Mutating a nanobody against a Vibrio MarR family regulator

The target is a MarR family winged helix-turn-helix transcriptional regulator from Vibrio. The site was mostly helical and included a run of acidic side chains.

Target sequence: MAPKSVDTIIEQLHNEIPEVEILATEVIARMIRIAKKLDVELGALHKQYGLKKGEFDVIATLRRAGKPYQLTPTELLNSLLLTSGAMTNRLDRLEGKGLIKRTHSQSDRRSIIVELTKCGYQLFDEMFDENIELQKRLVSSVENKEQLNHLLKSWEI

Starting nanobody: EVQLVESGGGLVEAGGSLRLSCVASGLTLEGVGVAWFRQVPGQEREFVSHILRKDDITYYADSVKGRFTISRDNAKNAMYLQMNELKPDDTAVYYCAAKEYRRLSSYSVRINDFWGQGTQVTVSS

Here is the predicted structure of the unmutated complex.
Amino acid sequence: MAPKSVDTIIEQLHNEIPEVEILATEVIARMIRIAKKLDVELGALHKQYGLKKGEFDVIATLRRAGKPYQLTPTELLNSLLLTSGAMTNRLDRLEGKGLIKRTHSQSDRRSIIVELTKCGYQLFDEMFDENIELQKRLVSSVENKEQLNHLLKSWEI
Amino acid sequence: EVQLVESGGGLVEAGGSLRLSCVASGLTLEGVGVAWFRQVPGQEREFVSHILRKDDITYYADSVKGRFTISRDNAKNAMYLQMNELKPDDTAVYYCAAKEYRRLSSYSVRINDFWGQGTQVTVSS
């Protein structure tokens, strides 16, 4: 049985509490459902390459950092807004796959540097165009993408 | 017409080995990303191994790394999956796949996915 649409949920709420303006509720409900759908679709693509949740995001972040494609775990954690435990698990799995390596910093040998391997670089390069084409399909129903993006940029929380 | 044809599946006891073959026609595999996937009925297809289209770098799922080896023979336009130390959990239909990328512009890429018909691998305990 398919999940109820946002329109149906909002209609039910309006019928039960007609005197309350609920546009903010509707906007939030739509955004949450869209975000969940995007996560599922992008994750399905990443899974085709043996990547678990968030692993593509790590290699993408290292790739975007530029040569030598290195960041500290703290820099990755801040960029990805992850807990330290979730980050450690992802790094362990990615290193086990040979997509990253962890080494000691030359400037502080007690600190750890995360580096994208040649395999990780090439895997990202292989996936990049496919990931972009999927993103294009996922937003294809939006008539004015520029306007949507402008509104999202102004949305502060 | 592009065709990928798998062979080499069968029944094998745990700890045994099999070598899967995939022969392509209508598509040259050299320079193309090629992969093996597997599927248990009622489950989604699972990534097994990939030869990346650049530099022929091989990449494996955690569950098979160290036991399976992917390779390509450009002269025969074929790819292979050598499966060693097989476990009952490796039982599945194995599919070869190829992804052809054509850049149409700096902003647009056409991606063609090609799949074989599959070959059954059954590992008895």

Numbering runs sequentially along each chain and follows no antibody scheme. All structures, and all calls on whether a mutation helped, hurt or did nothing, were computed rather than measured. Each variant was built on and compared with the parent sequence, meaning the best design up to that point.

The first variant was D113->E in CDR3, and predicted affinity improved. Binder D113 had sat near target E130, a like charge, whereas the glutamate made no lasting contact. The gain probably came from relieving repulsion. This became the parent sequence.

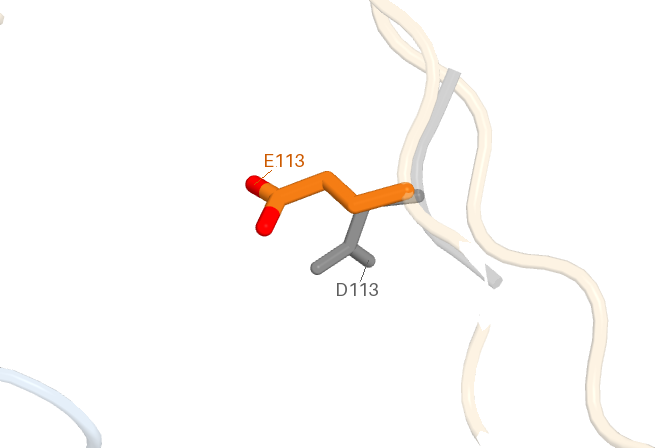
D113->E, with no target residue near enough to draw; close-ups show old side chains in gray, new ones in orange and target residues in blue. The close-ups each come from a single predicted structure, whose polar contacts are dashed; the discussion ignores those that don't recur across predictions.

Once Y101->R was introduced in CDR3, the modelled interaction strengthened. The tyrosine had hydrogen bonded to target Y49, E130 and the E126 backbone. Arginine kept the Y49 and backbone bonds and formed salt bridges with E126 and E130, a plausible fit for an acidic patch. It was carried forward, although binder D62 lost its salt bridge to target K97.

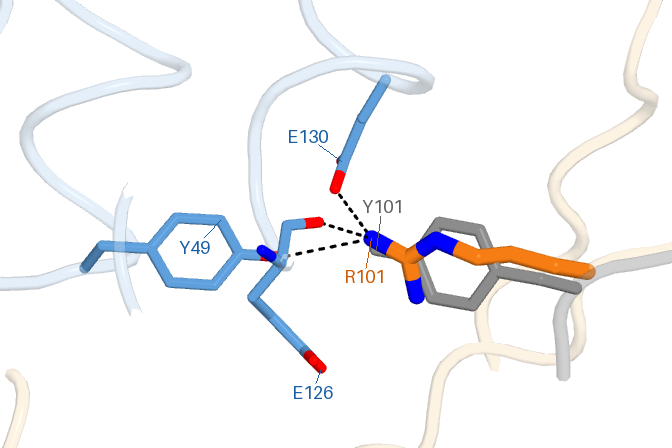
Y101->R with target Y49, E126 and E130.

L52->V in CDR2 came out as probably far looser than the parent sequence. Leucine had rested against target Q122, L123 and E126, and the shorter valine no longer reached L123. Losing that hydrophobic contact may explain the drop in this background.

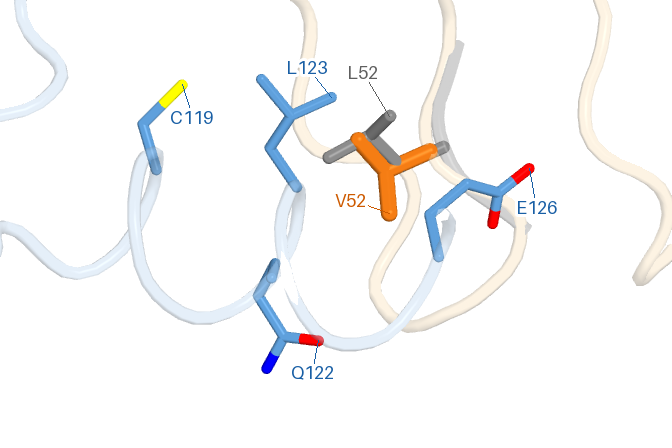
L52->V with target C119, Q122, L123 and E126.

With I111->N in CDR3, the binder was predicted to hold the target much less firmly. Isoleucine had lain against target E130 and E133. Asparagine still touched E130 and hydrogen bonded to E133, but binder K99 and R101 both lost contacts with E130, and R101 let go of the E126 backbone. The isoleucine may have helped position its neighbours.

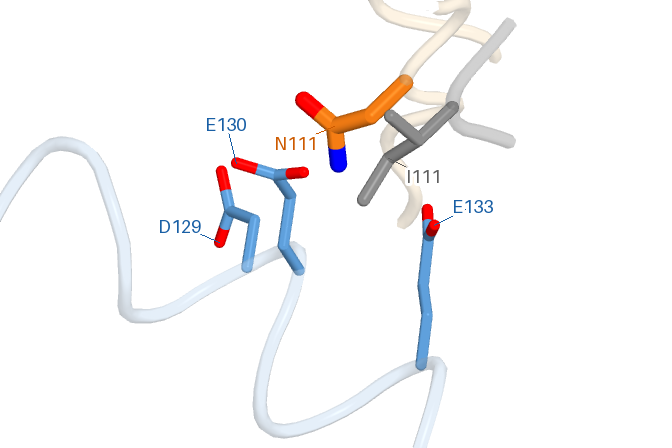
I111->N with target D129, E130 and E133.

L52->V/R53->W/I57->F, all in CDR2, made computed binding stronger. Tryptophan gave up the arginine's salt bridge to target E126 but spread across Q122, D125 and E126 and hydrogen bonded to the Q122 backbone. Phenylalanine covered target K118, C119 and Q122, as isoleucine had, and valine now reached L123. The larger aromatics may have compensated for a valine that had done badly alone, though no single mutation can take the credit. All three joined the parent sequence.

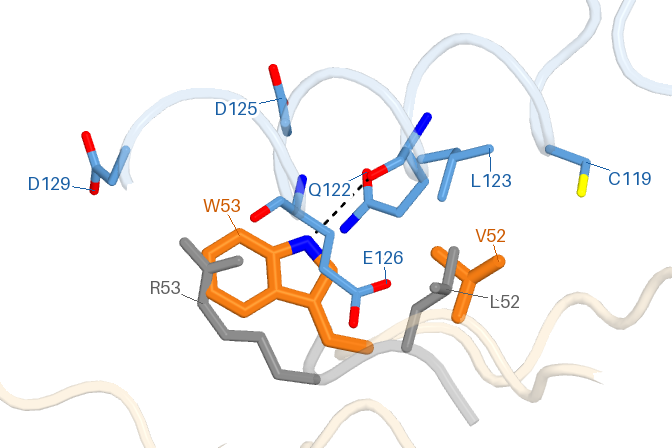
R53->W and L52->V with target Q122, L123, D125, E126 and nearby residues.

Next came Y59->F in CDR2, and predicted affinity worsened. The tyrosine had hydrogen bonded to the backbone of target Y49 while nestling against Y49, K97, L99 and L123. Without the hydroxyl, the ring touched only target G50, which suggests that the hydrogen bond had held it in place.

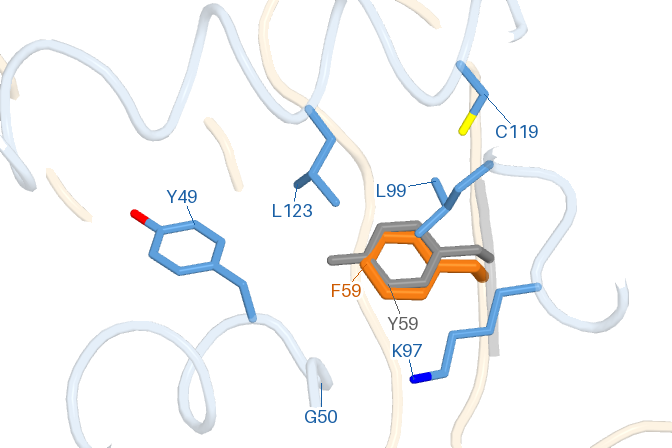
Y59->F with target Y49, G50, K97, L99, C119 and L123.

After R101->V went in, the modelled interaction was essentially unaltered. Valine merely grazed target D129, giving up the arginine's links to Y49, E126 and E130. Elsewhere, binder I111 gained contact with target E133 while binder V109 lost its backbone bond there. The contacts don't explain why this cost so little. The parent sequence kept arginine.

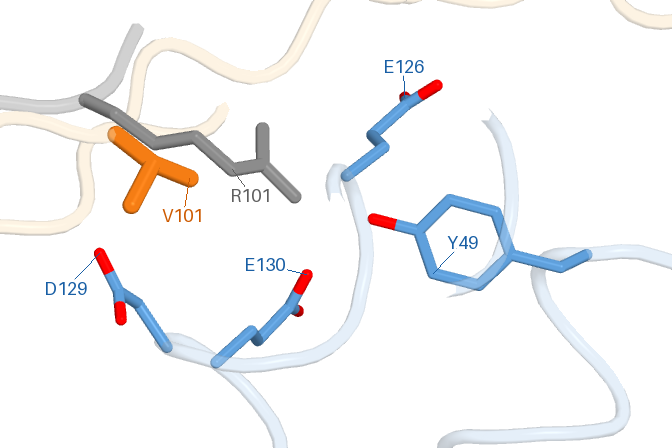
R101->V with target Y49, E126, D129 and E130.

D55->S in CDR2 was probably indistinguishable from the parent sequence. Both side chains only brushed target Q122, so there was presumably little to lose. Binder W53 picked up a backbone hydrogen bond to Q122 without apparent benefit, and D55 stayed.

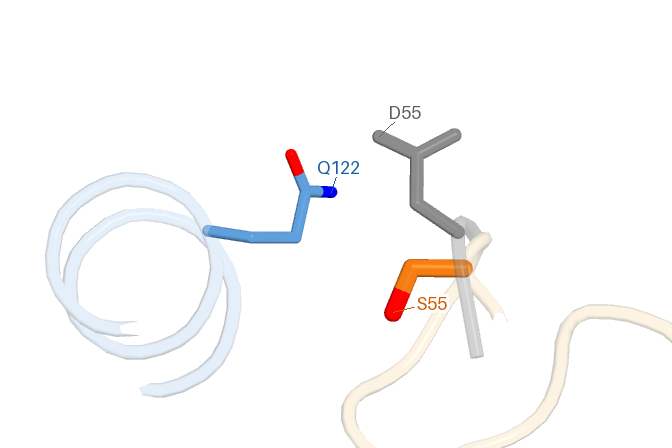
D55->S with target Q122.

With E113->S, the binder was expected to hold the target about as firmly. Glutamate had made only glancing contact with target Q48 in this parent sequence, and serine had no stable partner. That fits the idea that the earlier gain here came from ending the aspartate's repulsion. E113 was retained.

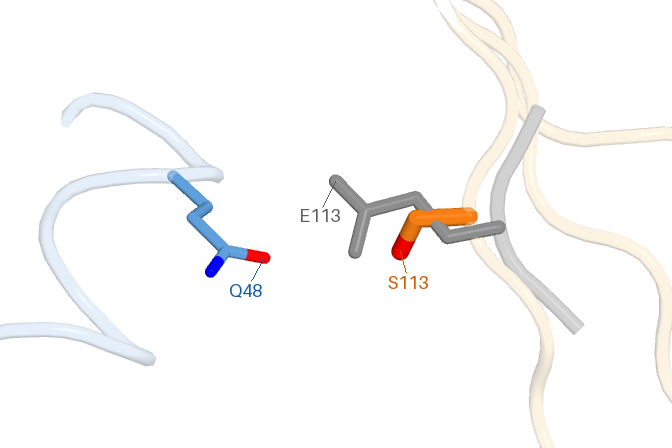
E113->S with target Q48.

D55->V/K99->R/Y107->F, spanning CDR2 and CDR3, made predicted binding weaker. Valine settled against target Q122, and phenylalanine preserved the backbone bond to target K136. Arginine kept the lysine's hydrogen bond to target Q48 and salt bridge to E130, and leaned on Q48 and Y49, while binder R101 lost its bond to Y49. Crowding between the arginines is possible, but the cause was not isolated.

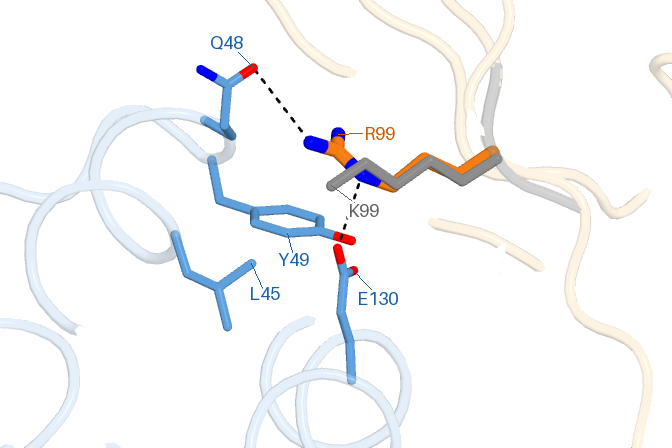
K99->R with target L45, Q48, Y49 and E130.

For V52->N/K54->T/Y59->I in CDR2, computed affinity fell sharply. Asparagine traded the valine's packing against target Q122 and L123 for a hydrogen bond to E126, and threonine bonded to Q122, which lysine had hardly touched. Isoleucine retained target K97 and L123 but lost L99 and the Y49 backbone bond. The new polar contacts apparently could not make up for the losses, which included binder W53's backbone bond to E126.

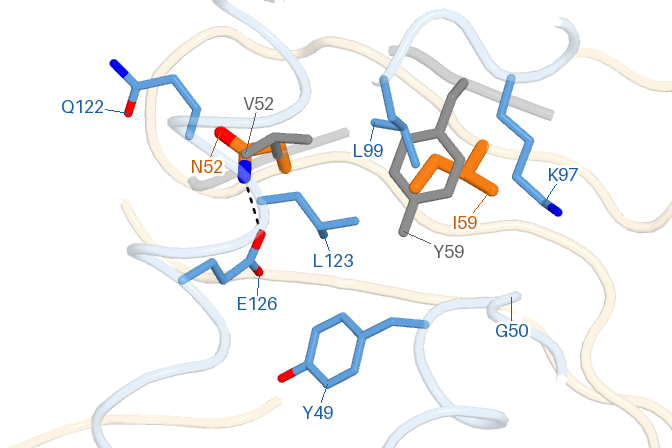
Y59->I and V52->N with target Y49, K97, L99, Q122, L123, E126 and nearby G50.

Once I111->P was in place, the modelled interaction weakened. Proline still lay against target E130, but binder R101 left Y49, E126 and E130 for a salt bridge with target D129, and binder R110 came near the like charge of target R137. As with asparagine, the effects spread to neighbours, hinting that isoleucine supported the shape of CDR3.

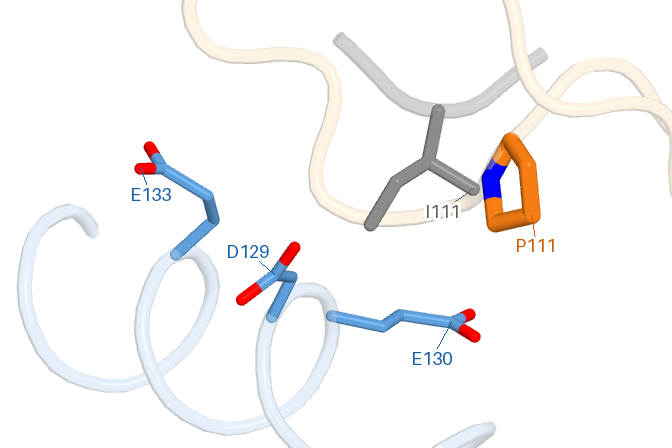
I111->P with target D129, E130 and E133.

K99->F in CDR3 was likely far looser than the parent sequence. Lysine had hydrogen bonded to target Q48 and paired with E130, and a bulky, uncharged ring can do neither. That is a chemical inference, since the variant gave no reliable bound structure to inspect.

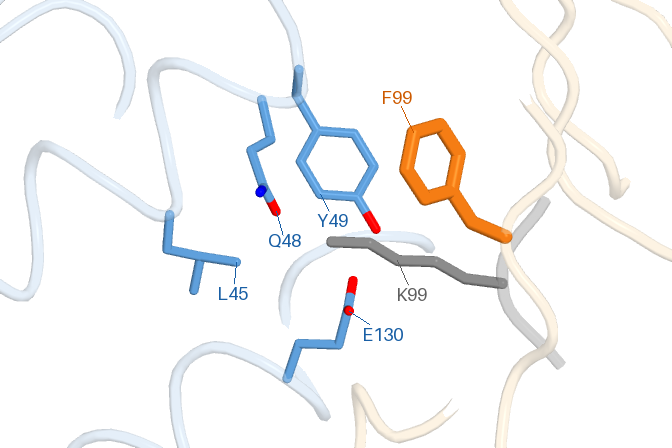
K99->F with target L45, Q48, Y49 and E130.

With V52->A/F57->Y/Y59->L in CDR2, the predicted hold on the target was much less firm. Alanine lost target Q122 and L123 and only skimmed E126, while the tyrosine at 57 kept C119 and Q122 but lost K118. Leucine reached target L99 and L123 but dropped K97 and the Y49 backbone bond. Packing thinned at each position, so the blame may be shared.

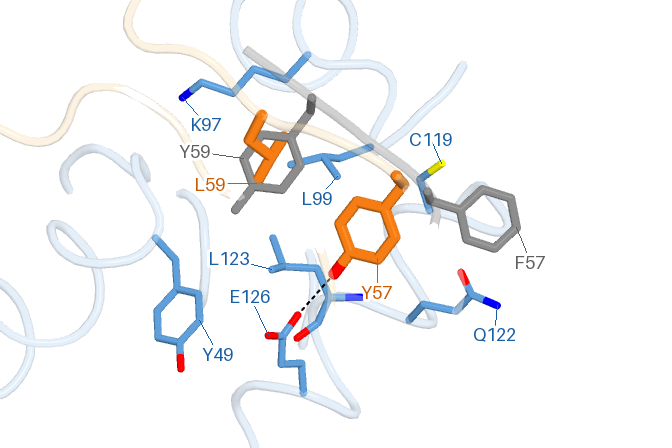
Y59->L and F57->Y with target Y49, K97, L99, C119, Q122, L123 and E126.

R101->G made computed binding weaker. Glycine kept none of the arginine's contacts with target Y49, E126 and E130. Valine had shed those too and was tolerated, so the lost salt bridge is not a sufficient explanation. Glycine may have left CDR3 too flexible.

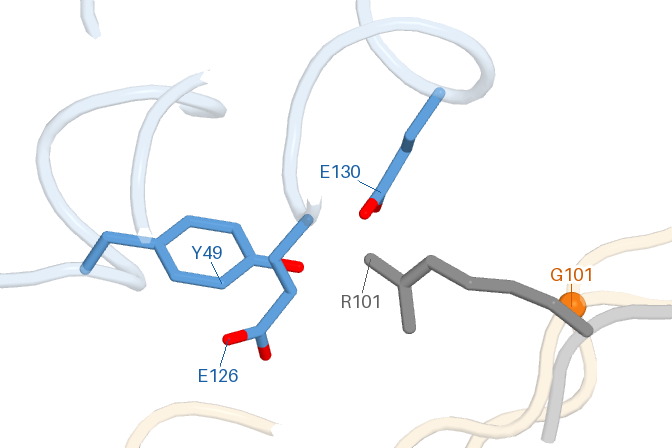
R101->G with target Y49, E126 and E130.

For F57->V/Y59->F/K99->R, across CDR2 and CDR3, predicted affinity dropped steeply. No trustworthy complex emerged, so the new contacts are unknown. The mutations removed the ring covering target K118, C119 and Q122, deleted the hydroxyl bonded to the target Y49 backbone, and enlarged the partner of target E130. Only Y59->F had been tested alone, and it had been unfavorable.

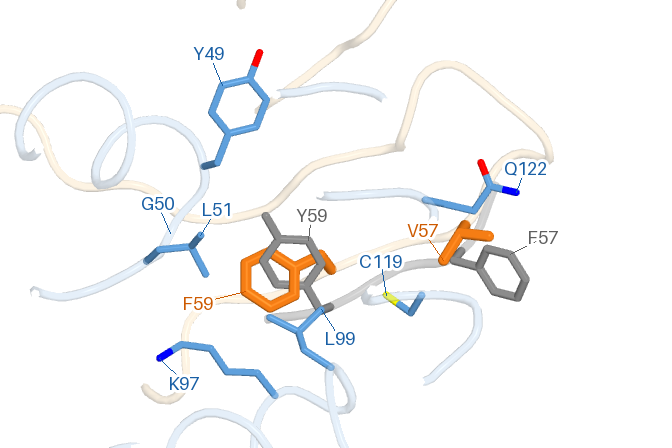
Y59->F and F57->V with target Y49, G50, K97, L99, C119, Q122 and nearby L51.

The best design overall carried L52->V/R53->W/I57->F/Y101->R/D113->E. It was predicted to bind far better than the starting nanobody, with a confidently modelled interface.

Final sequence: EVQLVESGGGLVEAGGSLRLSCVASGLTLEGVGVAWFRQVPGQEREFVSHIVWKDDFTYYADSVKGRFTISRDNAKNAMYLQMNELKPDDTAVYYCAAKERRRLSSYSVRINEFWGQGTQVTVSS

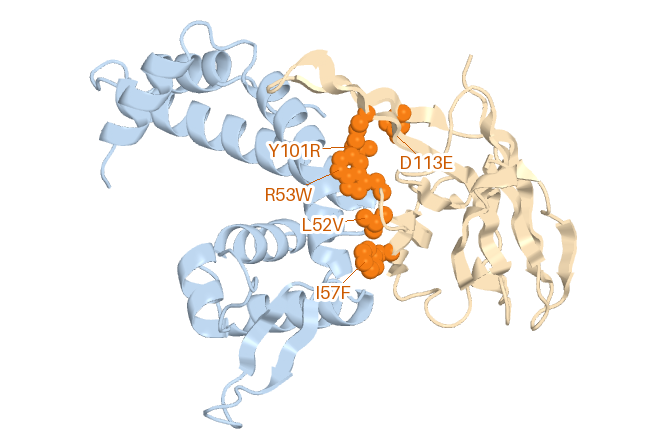
The whole final complex, with the target in pale blue, the binder in pale orange and side chains that differ from the start as orange spheres.

For this target, the predictions favored a CDR2 that covered the helix from target K118 to E126 with nonpolar and aromatic side chains. Binder V52, W53 and F57 did that as a set, and shrinking position 52 without the aromatics was costly. Binder 59 was best as tyrosine, with its ring against target K97, L99 and L123 and its hydroxyl on the Y49 backbone. Every variant that replaced it fared worse.

In CDR3, the predictions favored lysine at binder 99, linking target Q48 and E130, and isoleucine at 111. Arginine at 101 suited the acidic patch, although valine did about as well. Binder 55 and 113 tolerated serine. The substitutions to avoid, on these predictions, were phenylalanine at 99, glycine at 101, asparagine or proline at 111, and an aspartate at 113 close to target E130.